Worked Problems: An Antibody Fv Against AmpD

Target, 1,6-anhydro-N-acetylmuramyl-L-alanine amidase AmpD from Aeromonadales: MRIVAGWMEGVRQVPTPFFNARKKPFNISLIVIHGISLPPGIFGGHYIDDLFTGTLDKNADPYFAGIYKLEVSTHLFINRQGIITQYVSFLDRAWHAGRSAYNGEVECNDFSVGIELEGTDFEAYTDKQYQSLNAAVKALRRTYPQIQNRIAGHSDIAPGRKTDPGPFFDFSKLSPDF
Starting antibody Fv, heavy chain (HC) and light chain (LC), each numbered sequentially: VH: EVQLQQSGPVLVKPGASVKISCKASGYTFTSFHMHWVRQSNGKSLEWIGRIEPLFGHTSYKHNFKDKASLTVDKSSSTAYMELHSLTSEDSAVYYCARQWLEYWGQGTTLTVSS VL: QAVVTQESALTTSPGETVTLTCRSSTGAITTSKGVNWVQEKPDHLFTGLIAGNKKRLPGVPARFSGSLIGDKAALTITGAQTEDEAIYFCALVEGKKFVFGGGTKLTVL

A model of the two together, with the target as the first chain:
Amino acid sequence: MRIVAGWMEGVRQVPTPFFNARKKPFNISLIVIHGISLPPGIFGGHYIDDLFTGTLDKNADPYFAGIYKLEVSTHLFINRQGIITQYVSFLDRAWHAGRSAYNGEVECNDFSVGIELEGTDFEAYTDKQYQSLNAAVKALRRTYPQIQNRIAGHSDIAPGRKTDPGPFFDFSKLSPDF
Amino acid sequence: EVQLQQSGPVLVKPGASVKISCKASGYTFTSFHMHWVRQSNGKSLEWIGRIEPLFGHTSYKHNFKDKASLTVDKSSSTAYMELHSLTSEDSAVYYCARQWLEYWGQGTTLTVSS
Amino acid sequence: QAVVTQESALTTSPGETVTLTCRSSTGAITTSKGVNWVQEKPDHLFTGLIAGNKKRLPGVPARFSGSLIGDKAALTITGAQTEDEAIYFCALVEGKKFVFGGGTKLTVL
Repeated sequence: MRIVAGWMEGVRQVPTPFFNARKKPFNISLIVIHGISLPPGIFGGHYIDDLFTGTLDKNADPYFAGIYKLEVSTHLFINRQGIITQYVSFLDRAWHAGRSAYNGEVECNDFSVGIELEGTDFEAYTDKQYQSLNAAVKALRRTYPQIQNRIAGHSDIAPGRKTDPGPFFDFSKLSPDF
Repeated sequence: EVQLQQSGPVLVKPGASVKISCKASGYTFTSFHMHWVRQSNGKSLEWIGRIEPLFGHTSYKHNFKDKASLTVDKSSSTAYMELHSLTSEDSAVYYCARQWLEYWGQGTTLTVSS
Repeated sequence: QAVVTQESALTTSPGETVTLTCRSSTGAITTSKGVNWVQEKPDHLFTGLIAGNKKRLPGVPARFSGSLIGDKAALTITGAQTEDEAIYFCALVEGKKFVFGGGTKLTVL
């Protein structure tokens, strides 16, 4: 799997306006794993694309009335079948982490790649998701070697504020890339 | 520091209703589900239900659907459990616990006695 | 409805390794159908130890670990301490609900 100008080749691409420039684009050094489902607990459909592109219909579900105005994005989304969608160039700052810190480094959006897995905090992610995630992580490590083994859950960088990807995400299923 | 502070012990007669509070601090209240659990005879634990504080969505164990009502007040970061039509079998210690059962309130002793 | 089964009591000594188990009547406990582990110390002091079979919760000592052994979930205390004397509950996660086991009383002598 190849990355060219910050875009992963051979994956679904849905560019979003929800990004800005990284202060230090040479400092891509963290992967943050998230979990998402829209509506909560419901998989499939187009609502994840809609949220991350700012086109979510507030009337499509009662839950959406509270979130449709959010300006949020991610670099990659991996659905339950392991299909990867990319919304933001890895060279650009996606809006995924919020107020955060990793090992004392604040504002994780500035130096991280966000990867959203379709799921909930209450169940395992699928084998196809782990296969696609491992492929993506290997490509990212090869292209941005400062990442190394710096992979965290959203809950790890925003404790007491975020719960995802939840305790059923198994970090041990991420293989070393060497 | 995460804290869950529950209301004090309650003694009531059969047929009454009570409302137990659980005040949360040290975290973003709306980001975490709140569970309610009871302990009967100082031994067994029984899950009663949970509430998602952001929108107030609830889920209950089947036998508690008509017994318990879970609510929140987001402005005070407080979860509530109301228990209805109490009998002596409802005498227990009742706990609130955060989403992964990682942090618990101190418990509220309910005694239903004639 | 699931019935969750734990040893009623176990005894160990300081420095020993002890393993508590948890079994579900509705099938094997797996990476997709897991448990949380909770400790009750005297005077109703409850603390979560493990979520999702393996995830050690914040502030929990490294001597506590969660695993799967065959069809069961396991909580292992490596190098038990006298302060580990407590009742340990496993909580089976079924969707967004919990089903508790009966608890294991661990004595450390």
Every structure and every effect on binding below is computed by a structure prediction model that scores the interface; nothing here is measured.

1. Problem: Is the variant HC T28I with LC T31E/K96Q expected to increase the affinity of the binder for the target?
Solution: Yes, an increase is expected, and this variant becomes the current lead. In CDR-H1, HC Thr28 hydrogen-bonds to target Gly160 through both its backbone and its side chain. Ile28 keeps the backbone bond, loses the side-chain one and gains packing against target Arg161. In CDR-L1, LC Thr31 only grazes the target, whereas Glu31 forms a salt bridge with target Lys173, despite sitting near the like-charged Asp170. In CDR-L3, LC Gln96 rests on target Phe122 just as Lys96 does. The new salt bridge probably helps, but the three substitutions arrive together and their shares cannot be separated.

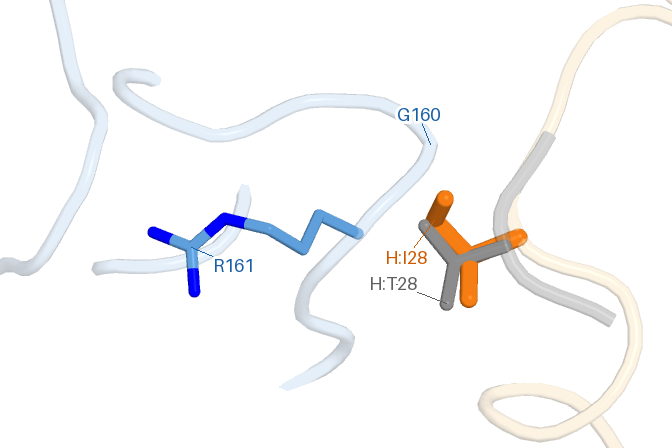
Close-up of HC T28I with target residues Gly160 and Arg161; the old side chain is gray, the new one orange and the target blue. Throughout, dashed lines are the polar contacts of just the one model drawn; only those that persist from model to model count as bonds in the text.

2. Problem: Suppose we worry that HC S31A with LC A51V/K54D might wreck binding. Should we?
Solution: Yes, binding is predicted to worsen greatly, so the current lead stays. In the lead, the side chain of HC Ser31 (CDR-H1) hydrogen-bonds to the backbone of target Arg161, LC Ala51 (framework) lies against target Pro167, and LC Lys54 (CDR-L2) forms a salt bridge with target Asp170. The model finds no reliable placement for the variant, so its new contacts cannot be read. One likely contributor is K54D, which sets a negative charge where the partner is also negative, though no single substitution can be blamed.

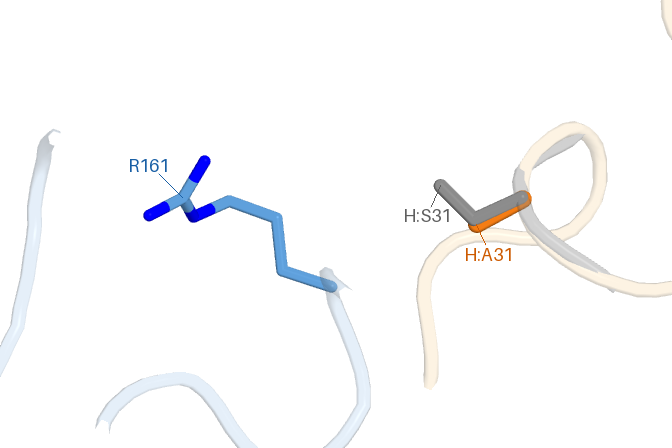
Close-up of HC S31A, with the variant laid onto the earlier design's pose, and target residue Arg161.

3. Problem: Does LC V93Y strengthen how the binder holds onto the target?
Solution: No, binding is predicted to get much weaker, and the current lead is kept. LC Val93, in CDR-L3, is a small nonpolar side chain nestled against target Phe168. With Tyr93 the model no longer settles on a trustworthy pose. This is a lone substitution, so the loss belongs to it; a plausible reason is that the far bulkier tyrosine does not fit where valine does.

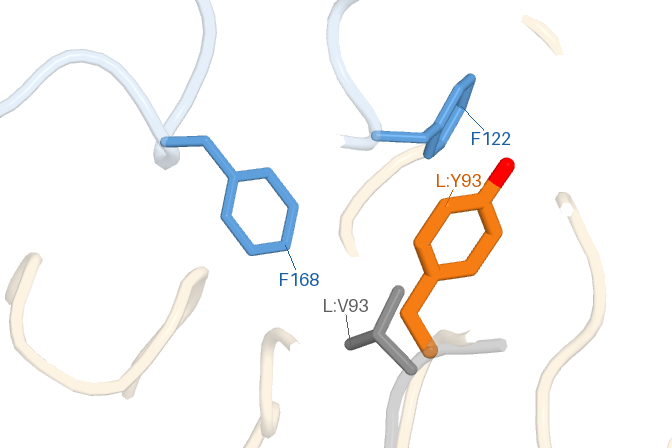
Close-up of LC V93Y with target residues Phe122 and Phe168.

4. Problem: Is complex formation with the target favoured or disfavoured by HC F55Y with LC G52A/K54H?
Solution: Disfavoured, according to the prediction, and the variant is set aside. HC Tyr55, in CDR-H2, still stacks against target Tyr63 as Phe55 does. In CDR-L2, LC Ala52 gains firmer packing on target Pro167 and Phe168 than Gly52 has. At LC 54, however, the salt bridge from Lys54 to target Asp170 dwindles to a light touch from His54, and the neighbouring LC Lys55 loses its own salt bridge with target Asp156. Weaker charge pairing at Asp170 is the likeliest cause, since histidine carries a positive charge less reliably than lysine.

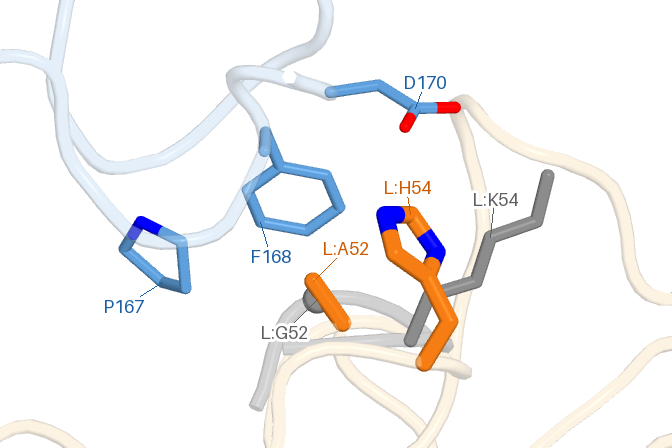
Close-up of LC G52A/K54H with target residues Pro167, Phe168 and Asp170.

5. Problem: How would HC F32L change the binder's engagement with the target?
Solution: It is predicted to weaken engagement severely, and the current lead stands. HC Phe32, in CDR-H1, lays its aromatic ring over target Gly160 and Thr163. With Leu32 the predicted pose is too uncertain to interpret. Leucine is also nonpolar, so the loss probably reflects the missing size and flat shape of the ring rather than any change in polarity.

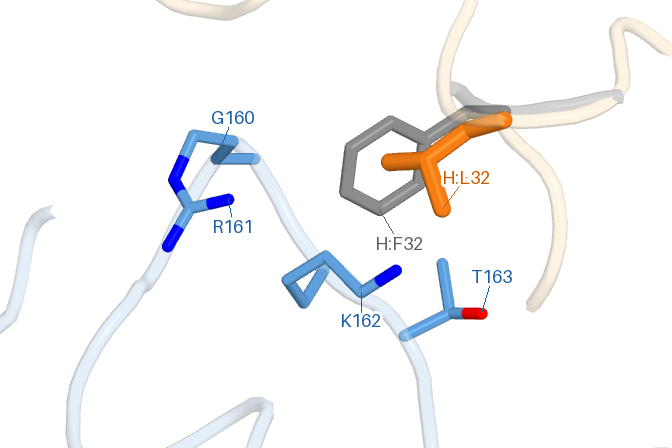
Close-up of HC F32L, with the variant laid onto the earlier design's pose, and target residues Gly160, Arg161, Lys162 and Thr163.

6. Problem: May we ask whether HC H57R/W100F is bad news for the binding of the binder?
Solution: No, it is good news: binding is predicted to improve, and this variant becomes the current lead. HC His57, in CDR-H2, has no lasting contact with the target; Arg57 brushes target Tyr63. In CDR-H3, HC Trp100 covers target Asp121, Phe122 and Pro167, while the smaller Phe100 keeps Asp121 and Pro167 and exchanges Phe122 for Thr163. The salt bridge between LC Lys55 and target Asp156 disappears, yet the variant still comes out ahead. A slimmer ring at HC 100 may fit better, but this pair alone does not show which substitution matters.

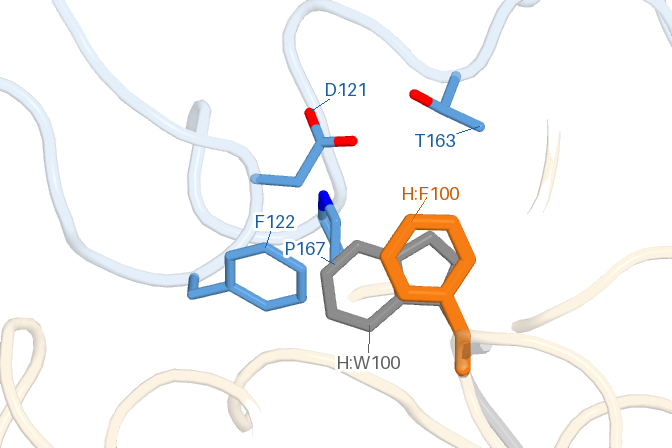
Close-up of HC W100F with target residues Asp121, Phe122, Thr163 and Pro167.

7. Problem: Is HC F100W expected to increase the affinity of the binder for the target?
Solution: No; a large decrease is expected, and the current lead remains. This substitution restores tryptophan in CDR-H3 while leaving HC Arg57 in place. Trp100 regains target Phe122, gives up Thr163 and keeps Asp121 and Pro167. Because nothing else changes, the prediction clearly prefers phenylalanine here in this background. The extra bulk of tryptophan may be the problem, although so modest an exchange of contacts does not account for so large a drop.

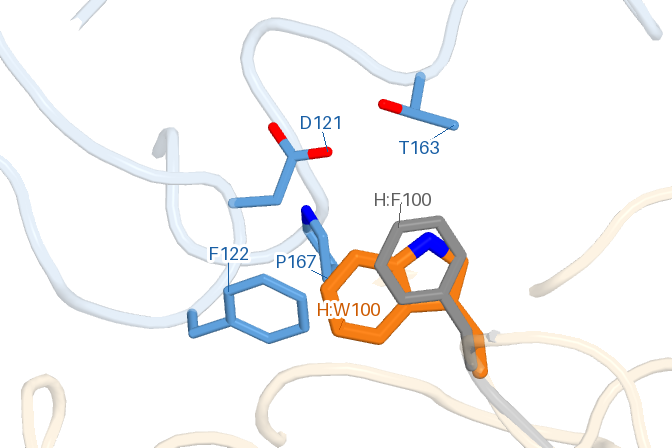
Close-up of HC F100W with target residues Asp121, Phe122, Thr163 and Pro167.

8. Problem: Should we fear that HC F100W with LC E31T might wreck binding?
Solution: Yes, binding is predicted to worsen greatly, and the current lead holds its place. HC Trp100 touches target Asp121 and Pro167 but not Thr163. LC Thr31, in CDR-L1, merely skims target Ala124, Phe168 and Lys173, so the salt bridge from Glu31 to Lys173 is gone. Losing that charge pair may hurt, but tryptophan at HC 100 is damaging by itself, so the share due to LC 31 stays unknown.

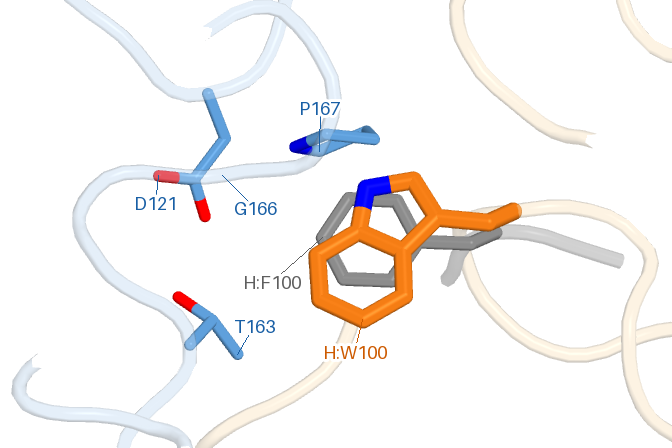
Close-up of HC F100W, from the variant that also carries LC E31T, with target residues Asp121, Thr163, Gly166 and Pro167.

9. Problem: Does HC Q99L with LC E31F/K55M strengthen how the binder holds onto the target?
Solution: No, binding is predicted to become much weaker, and the variant is dropped. In the lead, HC Gln99 (CDR-H3) hydrogen-bonds to target Asp121 and packs on Phe122, LC Glu31 pairs with target Lys173, and LC Lys55 (CDR-L2) lies along target Pro167. The variant yields no dependable pose. All three substitutions replace polar or charged side chains with nonpolar ones, which likely costs the hydrogen bond and the salt bridge, but the blame cannot be divided.

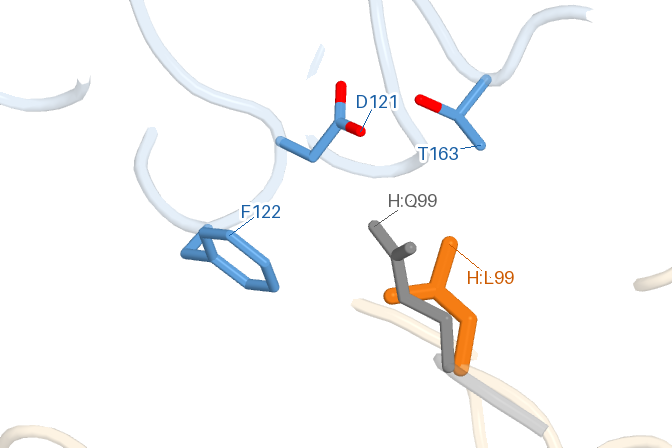
Close-up of HC Q99L, with the variant laid onto the earlier design's pose, and target residues Asp121, Phe122 and Thr163.

10. Problem: Is complex formation with the target favoured or disfavoured by LC S32N/G34F?
Solution: Strongly disfavoured in the prediction, so the current lead is unchanged. Both positions lie in CDR-L1 and only skim the target: Ser32 at Glu123 and Ala124, Gly34 at Phe168. In the variant the binder shifts on the target, with Asn32 near target Lys138 and Phe34 against Phe178. LC Glu31 and Lys54 both leave target Asp170, which ends the Lys54 salt bridge. A large ring in place of glycine probably forces the move, though the two substitutions are not tested apart.

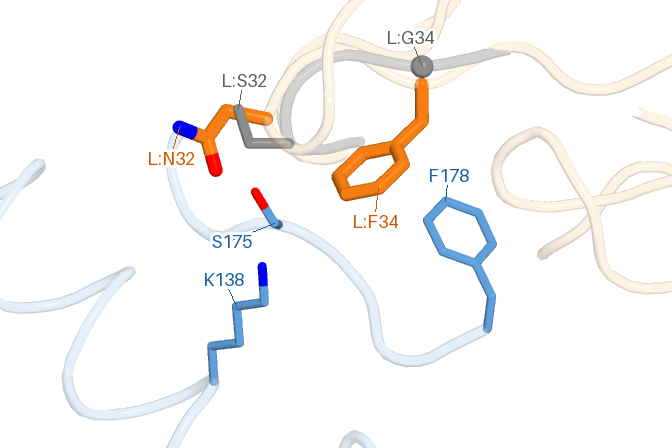
Close-up of LC S32N/G34F, with the old binder laid onto the new pose, and target residues Lys138, Ser175 and Phe178.

11. Problem: How would LC A51V/G95S change the binder's engagement with the target?
Solution: It is predicted to weaken engagement greatly, and the current lead survives. LC Val51, at a framework position, still leans on target Pro167 as Ala51 does. In CDR-L3, LC Gly95 lightly touches target Phe122, and Ser95 has no steady contact. These small differences do not explain the size of the loss; added bulk at two tight spots is only a guess.

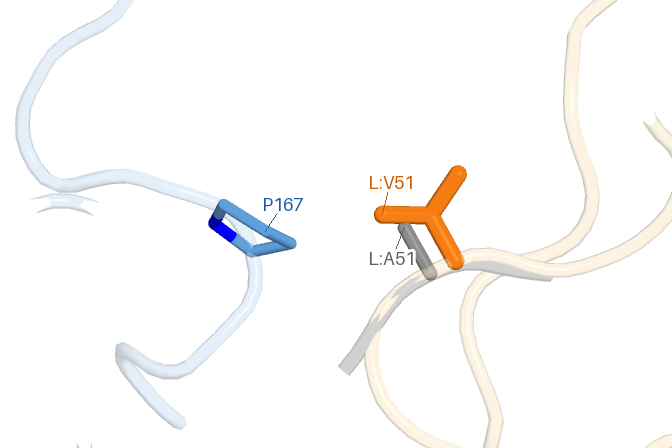
Close-up of LC A51V with target residue Pro167.

12. Problem: Would it be fair to ask whether HC Q99Y/F100R with LC G52P is bad news for the binding of the binder?
Solution: Yes, it is very bad news by prediction, and the variant is not carried forward. The binder lands on the target in a different pose. HC Tyr99 leaves target Asp121 and Phe122 for Gln148, Asn149 and Asp177, with a hydrogen bond to Asp177. HC Arg100 and LC Pro52 both end up against target Phe178. Replacing the nonpolar ring of HC Phe100 with a charged side chain likely helps to undo the original CDR-H3 contacts, but the three substitutions cannot be told apart.

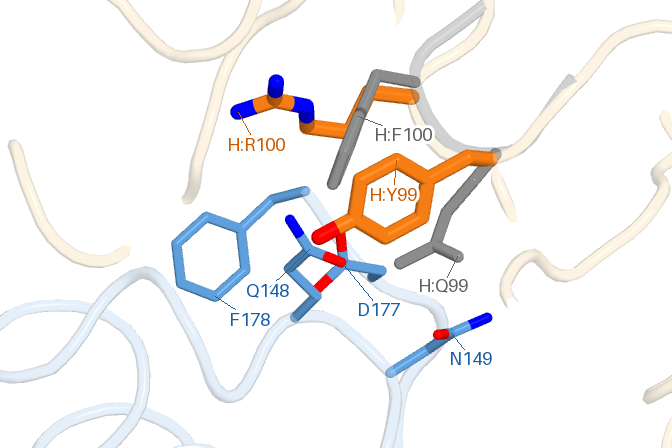
Close-up of HC Q99Y/F100R, with the old binder laid onto the new pose, and target residues Gln148, Asn149, Asp177 and Phe178.

13. Problem: Is HC F32G/F55K expected to increase the affinity of the binder for the target?
Solution: No; a decrease is expected, and the current lead stays. HC Gly32 has no side chain to cover target Gly160 and Thr163, and contact there vanishes. The nearby hydrogen bond from HC Ser31 to the backbone of target Arg161 goes too. In CDR-H2, HC Lys55 still lies against target Tyr63, now joined by Arg57. The missing ring at HC 32 is the likelier cause, although F55K may contribute.

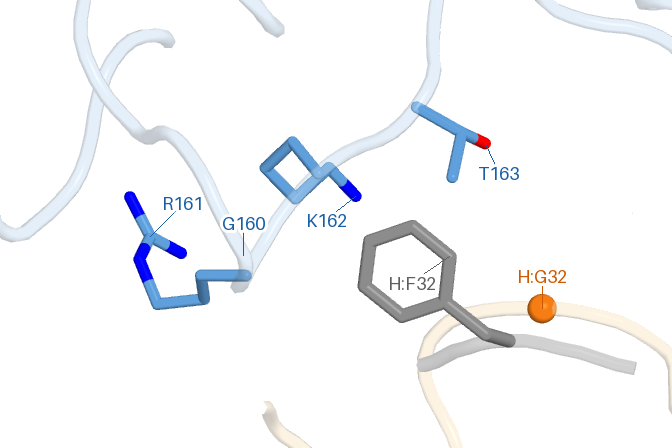
Close-up of HC F32G with target residues Gly160, Arg161, Lys162 and Thr163.

14. Problem: Might HC F55M wreck binding?
Solution: No, it should enhance it, by prediction, and this variant becomes the current lead. HC Met55, in CDR-H2, packs on target Tyr63 just as Phe55 does. The gain belongs to this one substitution, but the listed contacts do not explain it; perhaps methionine's flexible, nonpolar chain settles against the tyrosine ring more easily.

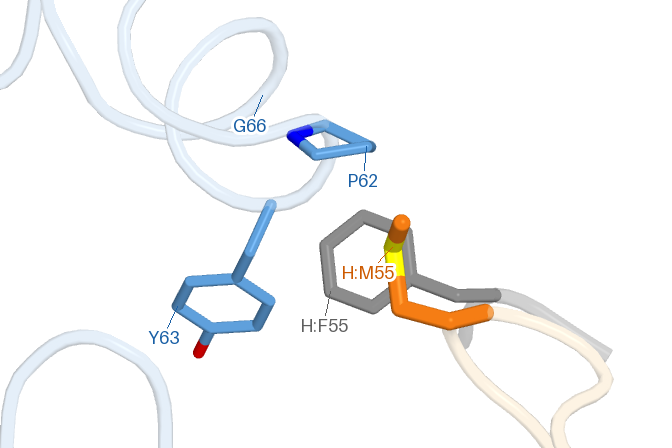
Close-up of HC F55M with target residues Pro62, Tyr63 and Gly66.

The overall best design is this last lead, carrying HC T28I/H57R/F55M/W100F and LC T31E/K96Q, and it is predicted to bind far better than the starting Fv: VH: EVQLQQSGPVLVKPGASVKISCKASGYIFTSFHMHWVRQSNGKSLEWIGRIEPLMGRTSYKHNFKDKASLTVDKSSSTAYMELHSLTSEDSAVYYCARQFLEYWGQGTTLTVSS VL: QAVVTQESALTTSPGETVTLTCRSSTGAITESKGVNWVQEKPDHLFTGLIAGNKKRLPGVPARFSGSLIGDKAALTITGAQTEDEAIYFCALVEGQKFVFGGGTKLTVL

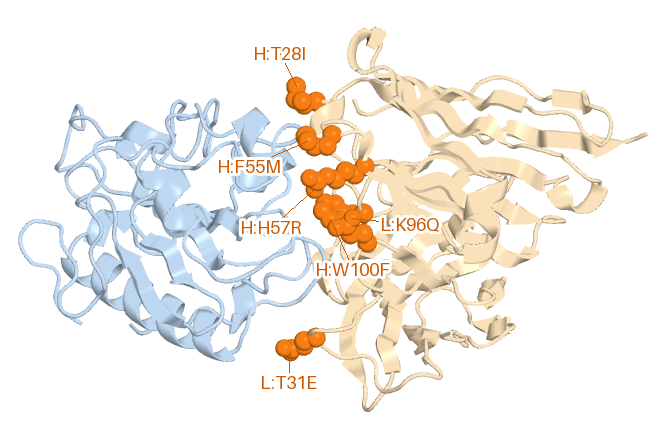
The whole final complex, with the target pale blue, the binder pale orange and the side chains that differ from the start shown as orange spheres.

What this target wants from a binder, as far as the predictions go, is a set of well-fitted rings and a few well-placed charges. On the heavy chain, they favor phenylalanine at HC 32 over target Gly160 and Thr163, where both leucine and glycine accompany losses. They favor phenylalanine over tryptophan at HC 100, beside Asp121, Thr163 and Pro167. At HC 55, facing Tyr63, methionine beats phenylalanine; tyrosine and lysine appear only in losing combinations. Polar HC Ser31 and Gln99 are worth keeping for their hydrogen bonds to the Arg161 backbone and to Asp121, though neither is tested alone. HC Arg57 forms a salt bridge with target Asp61 in the final model, a plausible but unisolated benefit.

On the light chain, the predictions favor a positive lysine at LC 54 opposite Asp170, and a small valine at LC 93 against Phe168. LC Glu31, paired with Lys173, belongs to the best design, but its own value is not isolated. What to avoid is a negative charge facing Asp170, a large ring at LC 93 and, more tentatively, added bulk at LC 34 and 51.